The starting design is a 66-residue minibinder set against a beta/gamma crystallin 'Greek key' domain-containing protein from Cyprinidae, the carp family.

Target sequence: MTQGSSHEVKLFERMEYGGQMMALVEDHPNVMDMSQTNQIFSCKVIGGNWLFFIQSNYKGRMYLIRPGEYTRFTEWGGLSARVVSIKRIINN

Starting binder: LPERIWFLEVKLYEYDKNGKEVDTLTVTIRAAGSPEELIKLAINAVEQVKPGYTFKVKSATLKPEQ

A model of the two together, with the target as the first chain:
Amino acid sequence: MTQGSSHEVKLFERMEYGGQMMALVEDHPNVMDMSQTNQIFSCKVIGGNWLFFIQSNYKGRMYLIRPGEYTRFTEWGGLSARVVSIKRIINN
Amino acid sequence: LPERIWFLEVKLYEYDKNGKEVDTLTVTIRAAGSPEELIKLAINAVEQVKPGYTFKVKSATLKPEQ
Repeated sequence: MTQGSSHEVKLFERMEYGGQMMALVEDHPNVMDMSQTNQIFSCKVIGGNWLFFIQSNYKGRMYLIRPGEYTRFTEWGGLSARVVSIKRIINN
Repeated sequence: LPERIWFLEVKLYEYDKNGKEVDTLTVTIRAAGSPEELIKLAINAVEQVKPGYTFKVKSATLKPEQ
């Protein structure tokens, strides 16, 4: 039985973990439902692997993010701070 | 010794259940491991996004480590 806390990511609206923060533990087809922003400049992936998508509903360019700390979006290969959906990658 | 970090851009052909090419996807991954391991992770990830679809590597481009 998988607990929801096996995956956790903290998303920050500014570089270097600044500004408002969202802590997410499940898939979100539209992160703007949790906040009024799709601009994610830094993040901390606490547990599990994640896909970040530039469009809602798991569409568009995607970035596979493993546990770690990312001070700015270029560190996960992002061309901009745009992240609109995120999905957990299970079992790896 | 520190594990080597690769910055890889993987482009994949996406095929529907009839074998028709319907899209090209781009997955960027920055992680420790070999390029082969990272390509497998990218494919596994997109298979979870679109179950029942098939993916083949179009290209995998190494990018400079940040």

The binder's second strand runs alongside a target strand, with T26 and T28 forming backbone hydrogen bonds to the target's M62–L64 stretch. Its helix rests A45, Q48 and V49 on a largely hydrophobic target patch of L51, F53, K87, I89 and I90, while binder E9 forms a salt bridge with target R61. All structures and effects here come from computation, not from experiment.

Each step alters the current lead, the best design so far. Replacements always refer to the binder.

## Step 1: E9D+A45W

Problem: What happens with E9D+A45W, a shorter acid in the first strand and a bulkier helix residue?

Solution: Predicted binding is far weaker, and the binder cannot be placed reliably. Aspartate may fall short of target R61, or tryptophan may crowd target L51 and I89, where alanine fits. Either could be responsible.

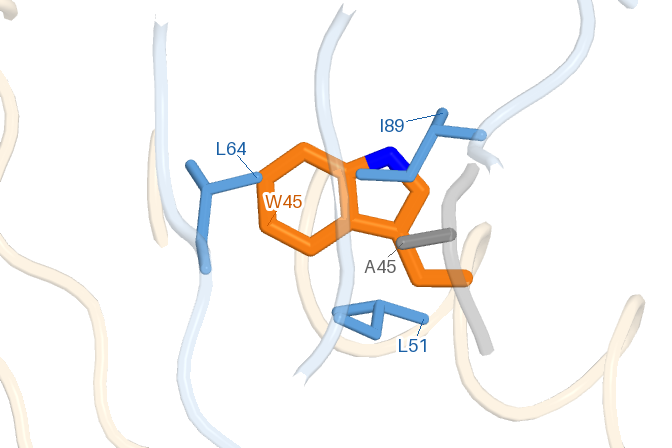
A45W beside target L51, L64 and I89, with the old side chain gray, the new one orange and target residues blue. In every panel, a dashed line is a polar contact in that particular model; some don't hold up in repeat predictions, and the text doesn't count them.

## Step 2: V49Q

Problem: How does the polar helix replacement V49Q fare?

Solution: Predicted affinity decreases. Valine lies against target F53 and K87, whereas glutamine keeps K87 but trades F53 for L51. New hydrogen bonds appear elsewhere, yet a polar amide probably suits this oily patch less well.

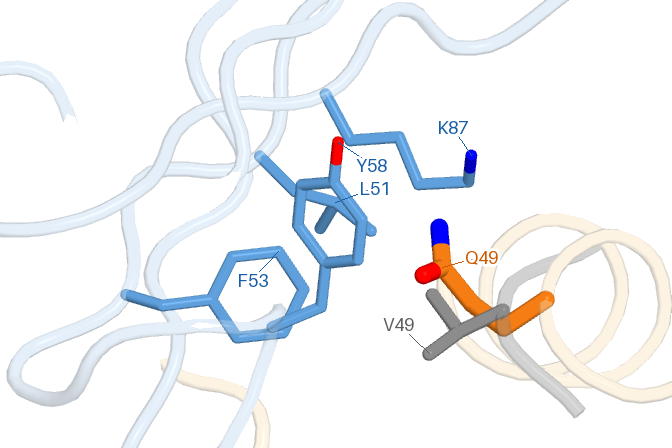
V49Q with target L51, F53, Y58 and K87.

## Step 3: V27A

Problem: What does trimming a second-strand side chain with V27A do?

Solution: The modelled interaction gets much weaker. Both residues touch target M62, so the contacts alone do not explain the drop. Valine may fill the space better, and its branched shape generally favors a strand.

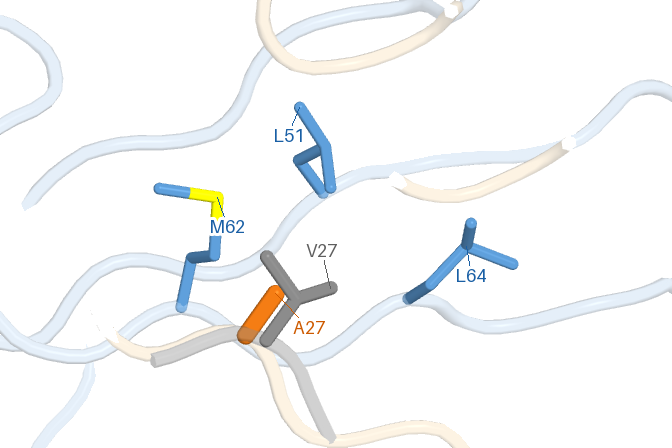
V27A near target L51, M62 and L64.

## Step 4: L25W+V49Y

Problem: What follows when L25W+V49Y puts aromatic rings on both strand and helix?

Solution: The variant underperforms badly in silico, with no dependable binding arrangement. L25 ordinarily meets target M62, and V49 meets target F53 and K87. One or both rings may be too large for these sites.

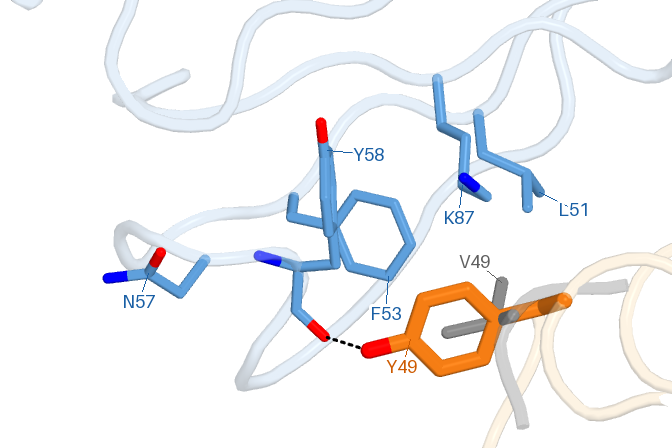
V49Y among target L51, F53, Y58 and K87.

## Step 5: A45M+V49S

Problem: How does the helix respond to A45M+V49S?

Solution: The pair is computed to be highly unfavorable, and the complex becomes uncertain. Methionine may overfill the space beside target L51 and I89, while serine would offer target F53 less nonpolar surface than valine does.

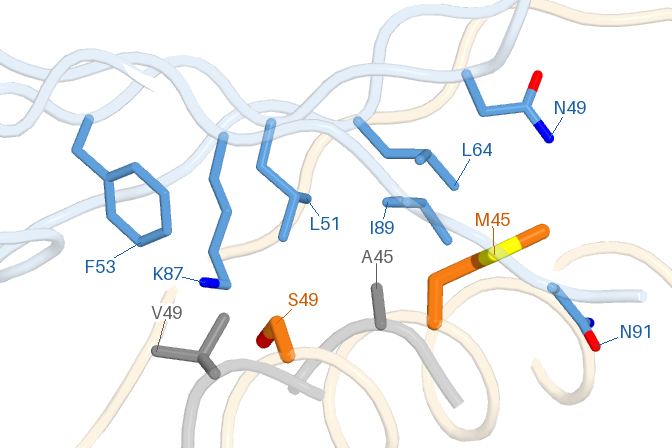
A45M+V49S facing target L51, F53, K87 and I89.

## Step 6: Y15F+T28V

Problem: Y15F+T28V takes a hydroxyl from each of the first two strands. What is the effect?

Solution: Predicted affinity increases, and this becomes the current lead. V28 keeps threonine's backbone bonds to target M62 and L64 and its contact with Y63 and G77, a surface that may prefer a methyl to a hydroxyl. Position 15 has no consistent target contact before or after, though its contribution cannot be separated out.

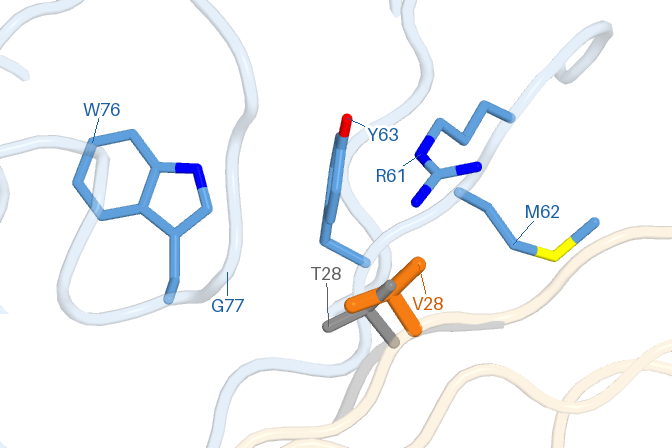
T28V alongside target R61, M62, Y63, W76 and G77.

## Step 7: A45F

Problem: What does A45F, placing a ring on the helix, do by itself?

Solution: Predicted binding is much weaker. Alanine nestles against target L51 and I89; phenylalanine touches L64 and I89 instead, and binder Q48 loses its packing with target I90. The ring probably keeps the helix from seating closely.

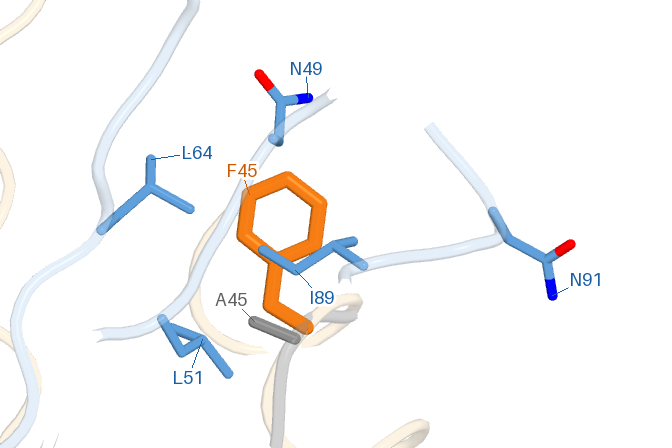
A45F with target L51, L64 and I89.

## Step 8: L25K+V28M

Problem: How do the long, flexible side chains of L25K+V28M affect the second strand?

Solution: The modelled interaction gets weaker. K25 gives up leucine's contact with target M62, and M28 only grazes that residue. The binder shifts, losing the backbone pairing at positions 26 and 28 and the E9 salt bridge. Fresh contacts, including binder E3 with target R66, apparently do not compensate.

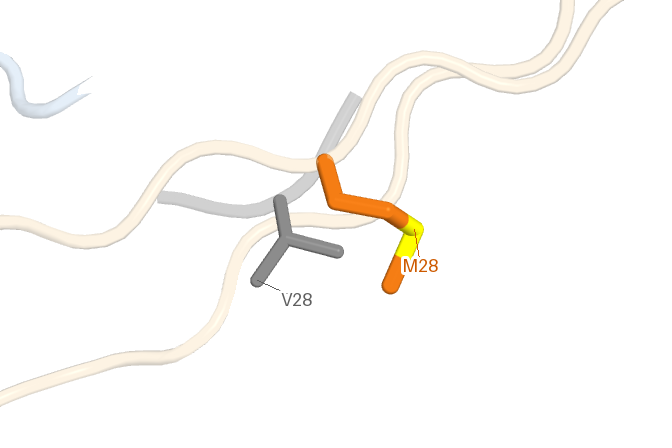
V28M, with the old binder overlaid on the new pose and no target residue near enough to draw.

## Step 9: Q48R

Problem: What comes of adding a positive charge to the helix through Q48R?

Solution: Predicted affinity decreases sharply. Glutamine lies across target I89 and I90 and hydrogen-bonds to the I90 backbone, while arginine merely brushes I90. The amide's reach and geometry seem well matched to this loop.

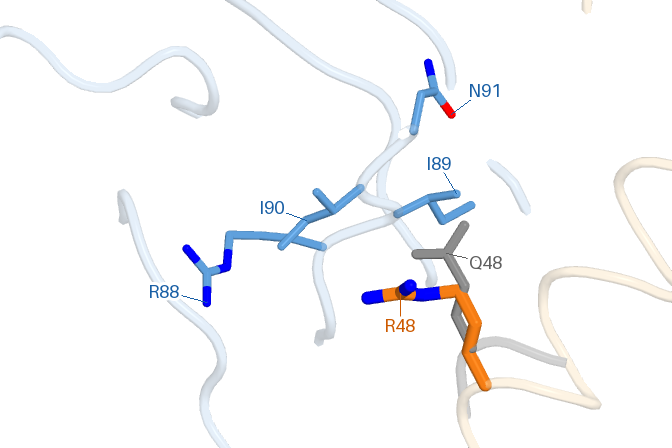
Q48R next to target R88, I89, I90 and N91.

## Step 10: F7H

Problem: F7H gives the first strand a smaller, more polar ring. How does it compare?

Solution: It outperforms the current lead in silico and takes its place. Both rings contact target G77, and the backbone of binder A32 regains a hydrogen bond to target R66 that was lost in step 6. Histidine may better suit the polar backbone around G77, though its own contacts show no clear cause.

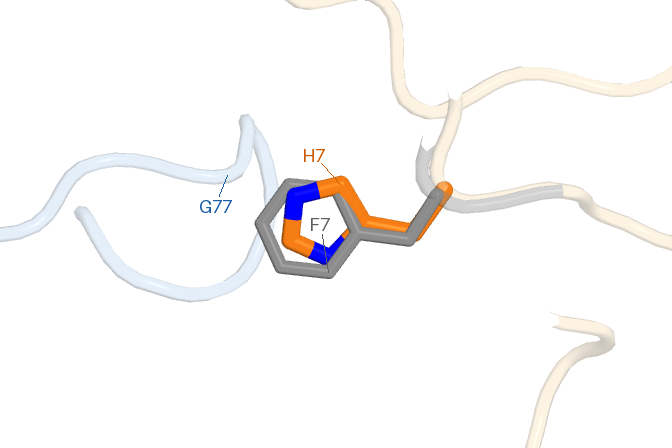
F7H beside target G77.

## Step 11: V28Y+A45E

Problem: What happens when V28Y+A45E adds a ring to the strand and an acid to the helix?

Solution: The combination is computed to be strongly unfavorable, leaving no trustworthy model of the complex. Tyrosine may crowd valine's site by target R61 and Y63, and glutamate would press a charge against hydrophobic target L51 and I89.

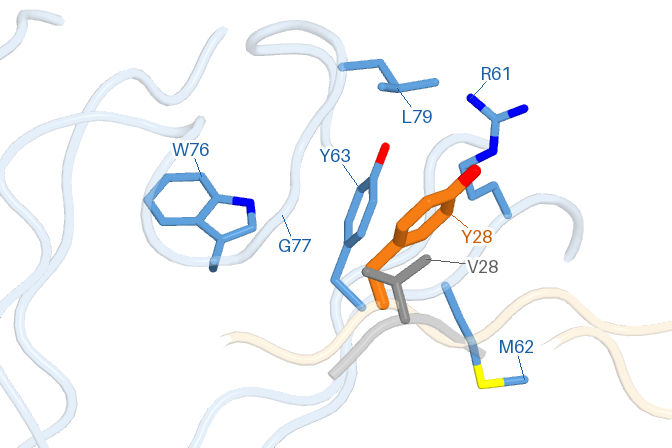
V28Y near target R61, Y63, W76 and G77.

## Step 12: V28F+R30Y

Problem: How does a more aromatic second strand, V28F+R30Y, perform?

Solution: Predicted binding is far weaker. F28 preserves the backbone pairing but loses target G77, and Y30 lacks arginine's hydrogen bond to the target E75 backbone. Binder E9 also parts from target R61, possibly because of the added bulk nearby.

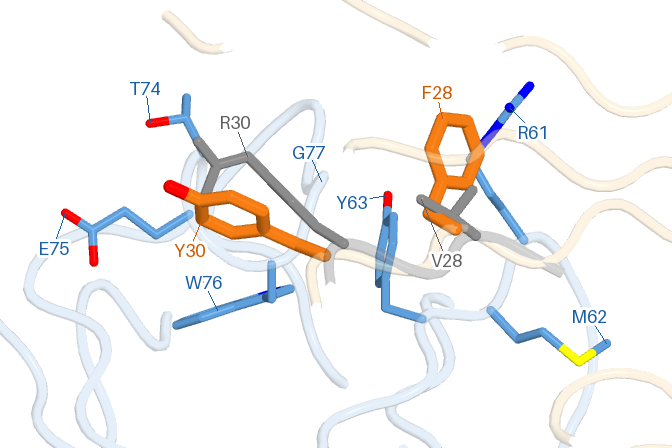
V28F+R30Y with target R61, Y63, E75, W76 and G77.

## Step 13: V28Y

Problem: What does V28Y do alone?

Solution: Predicted affinity decreases steeply. Tyrosine hydrogen-bonds to target R61 but loses G77, while the E9 salt bridge and the backbone bond between binder T26 and target M62 both disappear. A large side chain here appears to disturb its neighbors.

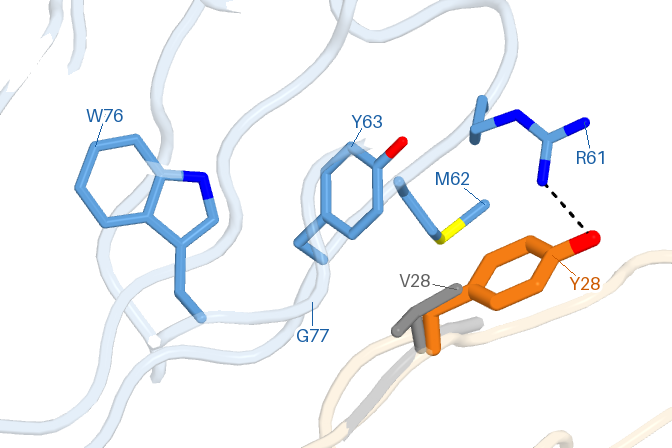
V28Y against target R61, M62, Y63, W76 and G77.

## Step 14: R30Y+A42W

Problem: What results from R30Y+A42W, which alters strand and helix together?

Solution: The design underperforms by a wide margin in silico, and its placement is unresolved. R30 normally engages target E75, W76 and G77, and A42 sits just within reach of target L64. Tryptophan may lack room there, and losing arginine could also matter.

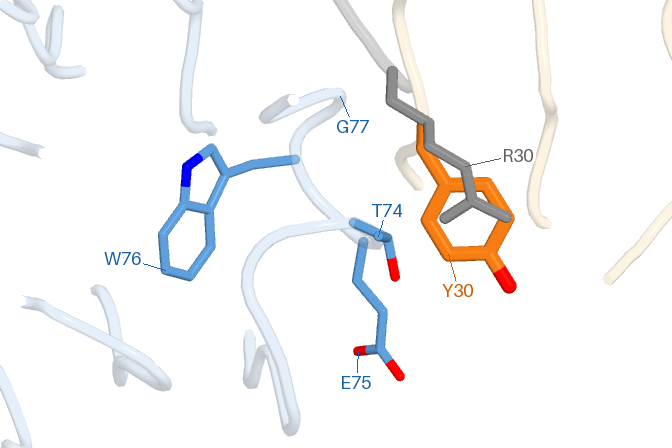
R30Y by target T74, E75, W76 and G77.

## Step 15: V28L+L41K

Problem: V28L+L41K lengthens a strand side chain and adds a charge to the helix. How does it rank?

Solution: The modelled interaction gets much weaker. Like the aromatic residues tried there, L28 loses target G77. K41 gains hydrogen bonds with target N92 but brings its positive charge close to target R66. Both shape and repulsion may contribute.

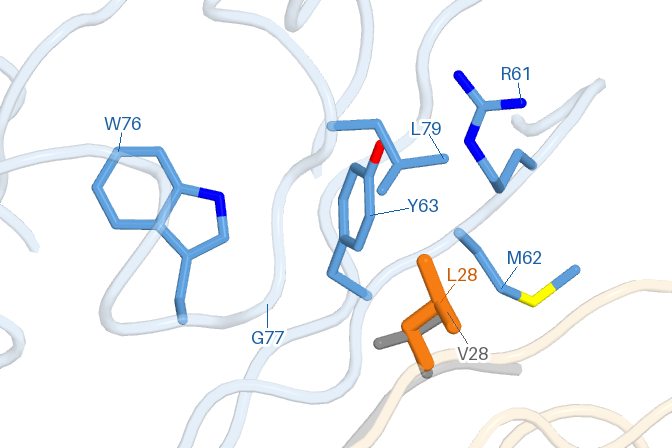
V28L amid target R61, M62, Y63 and G77.

## Step 16: L38D+N44F

Problem: What do an acid and a ring on the helix, L38D+N44F, bring?

Solution: Predicted binding is stronger, making this the current lead. Both original residues only skim the target. Now D38 forms a salt bridge with target R66, and F44 covers target I89 and I90, so each plausibly helps. Target E75 also exchanges its contact with binder R30 for I5 and H7.

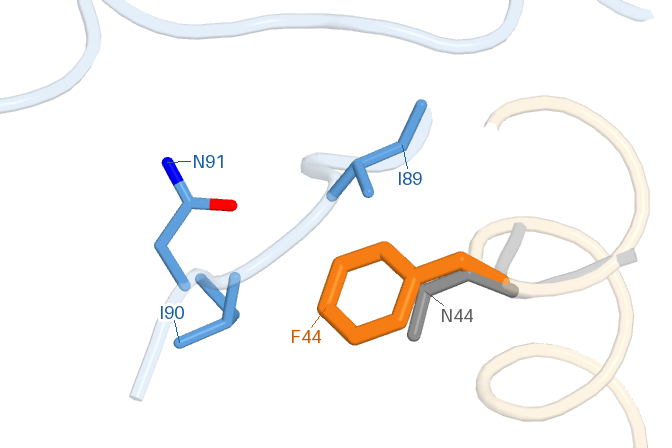
N44F next to target I89, I90 and N91.

## Step 17: T26D

Problem: How does T26D, an acid on the second strand, affect the design?

Solution: Predicted affinity is essentially unchanged, so the current lead keeps T26. Aspartate retains the backbone bond to target M62 and turns simple contact with target R61 into a salt bridge. The cost of shedding water, or aspartate's poor fit to strands, may cancel that gain.

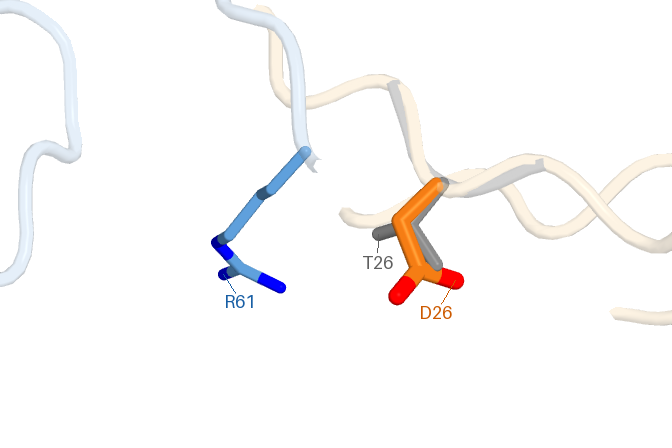
T26D beside target R61.

## What this target wants

The best design in the series comes from step 16 and carries F7H+Y15F+T28V+L38D+N44F. Its predicted binding is far stronger than the starting design's, and its interface is modelled with confidence.

Final binder: LPERIWHLEVKLYEFDKNGKEVDTLTVVIRAAGSPEEDIKLAIFAVEQVKPGYTFKVKSATLKPEQ

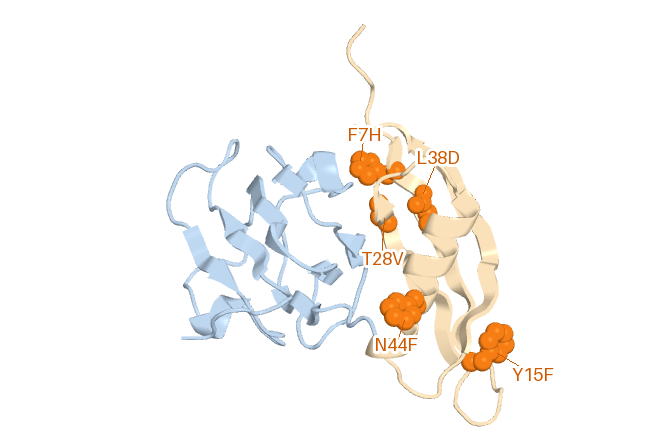
The whole final complex, with the target pale blue, the binder pale orange and side chains that differ from the start as orange spheres.

The predictions favor a binder strand paired with target M62 and L64 through positions 26 and 28, with compact, branched valines at 27 and 28. Alanine at 27 underperforms, as does every variant with a larger residue at 28, although only tyrosine is tested there alone.

On the binder's helix, they favor a small A45 against target L51 and I89, a nonpolar V49 against F53, and Q48 reaching the I90 backbone. There is room for an aromatic ring at binder position 44, which arrives together with D38.

Around this core, the preferred design pairs binder E9 and D38 with target R61 and R66, and uses H7 to hydrogen-bond with the backbone of target T74, E75 and G77. An extra salt bridge from position 26 adds no evident benefit. The predictions argue against bulk at 28 or 45, arginine at 48 and polar residues at 49, and, more tentatively, against a positive charge near target R66.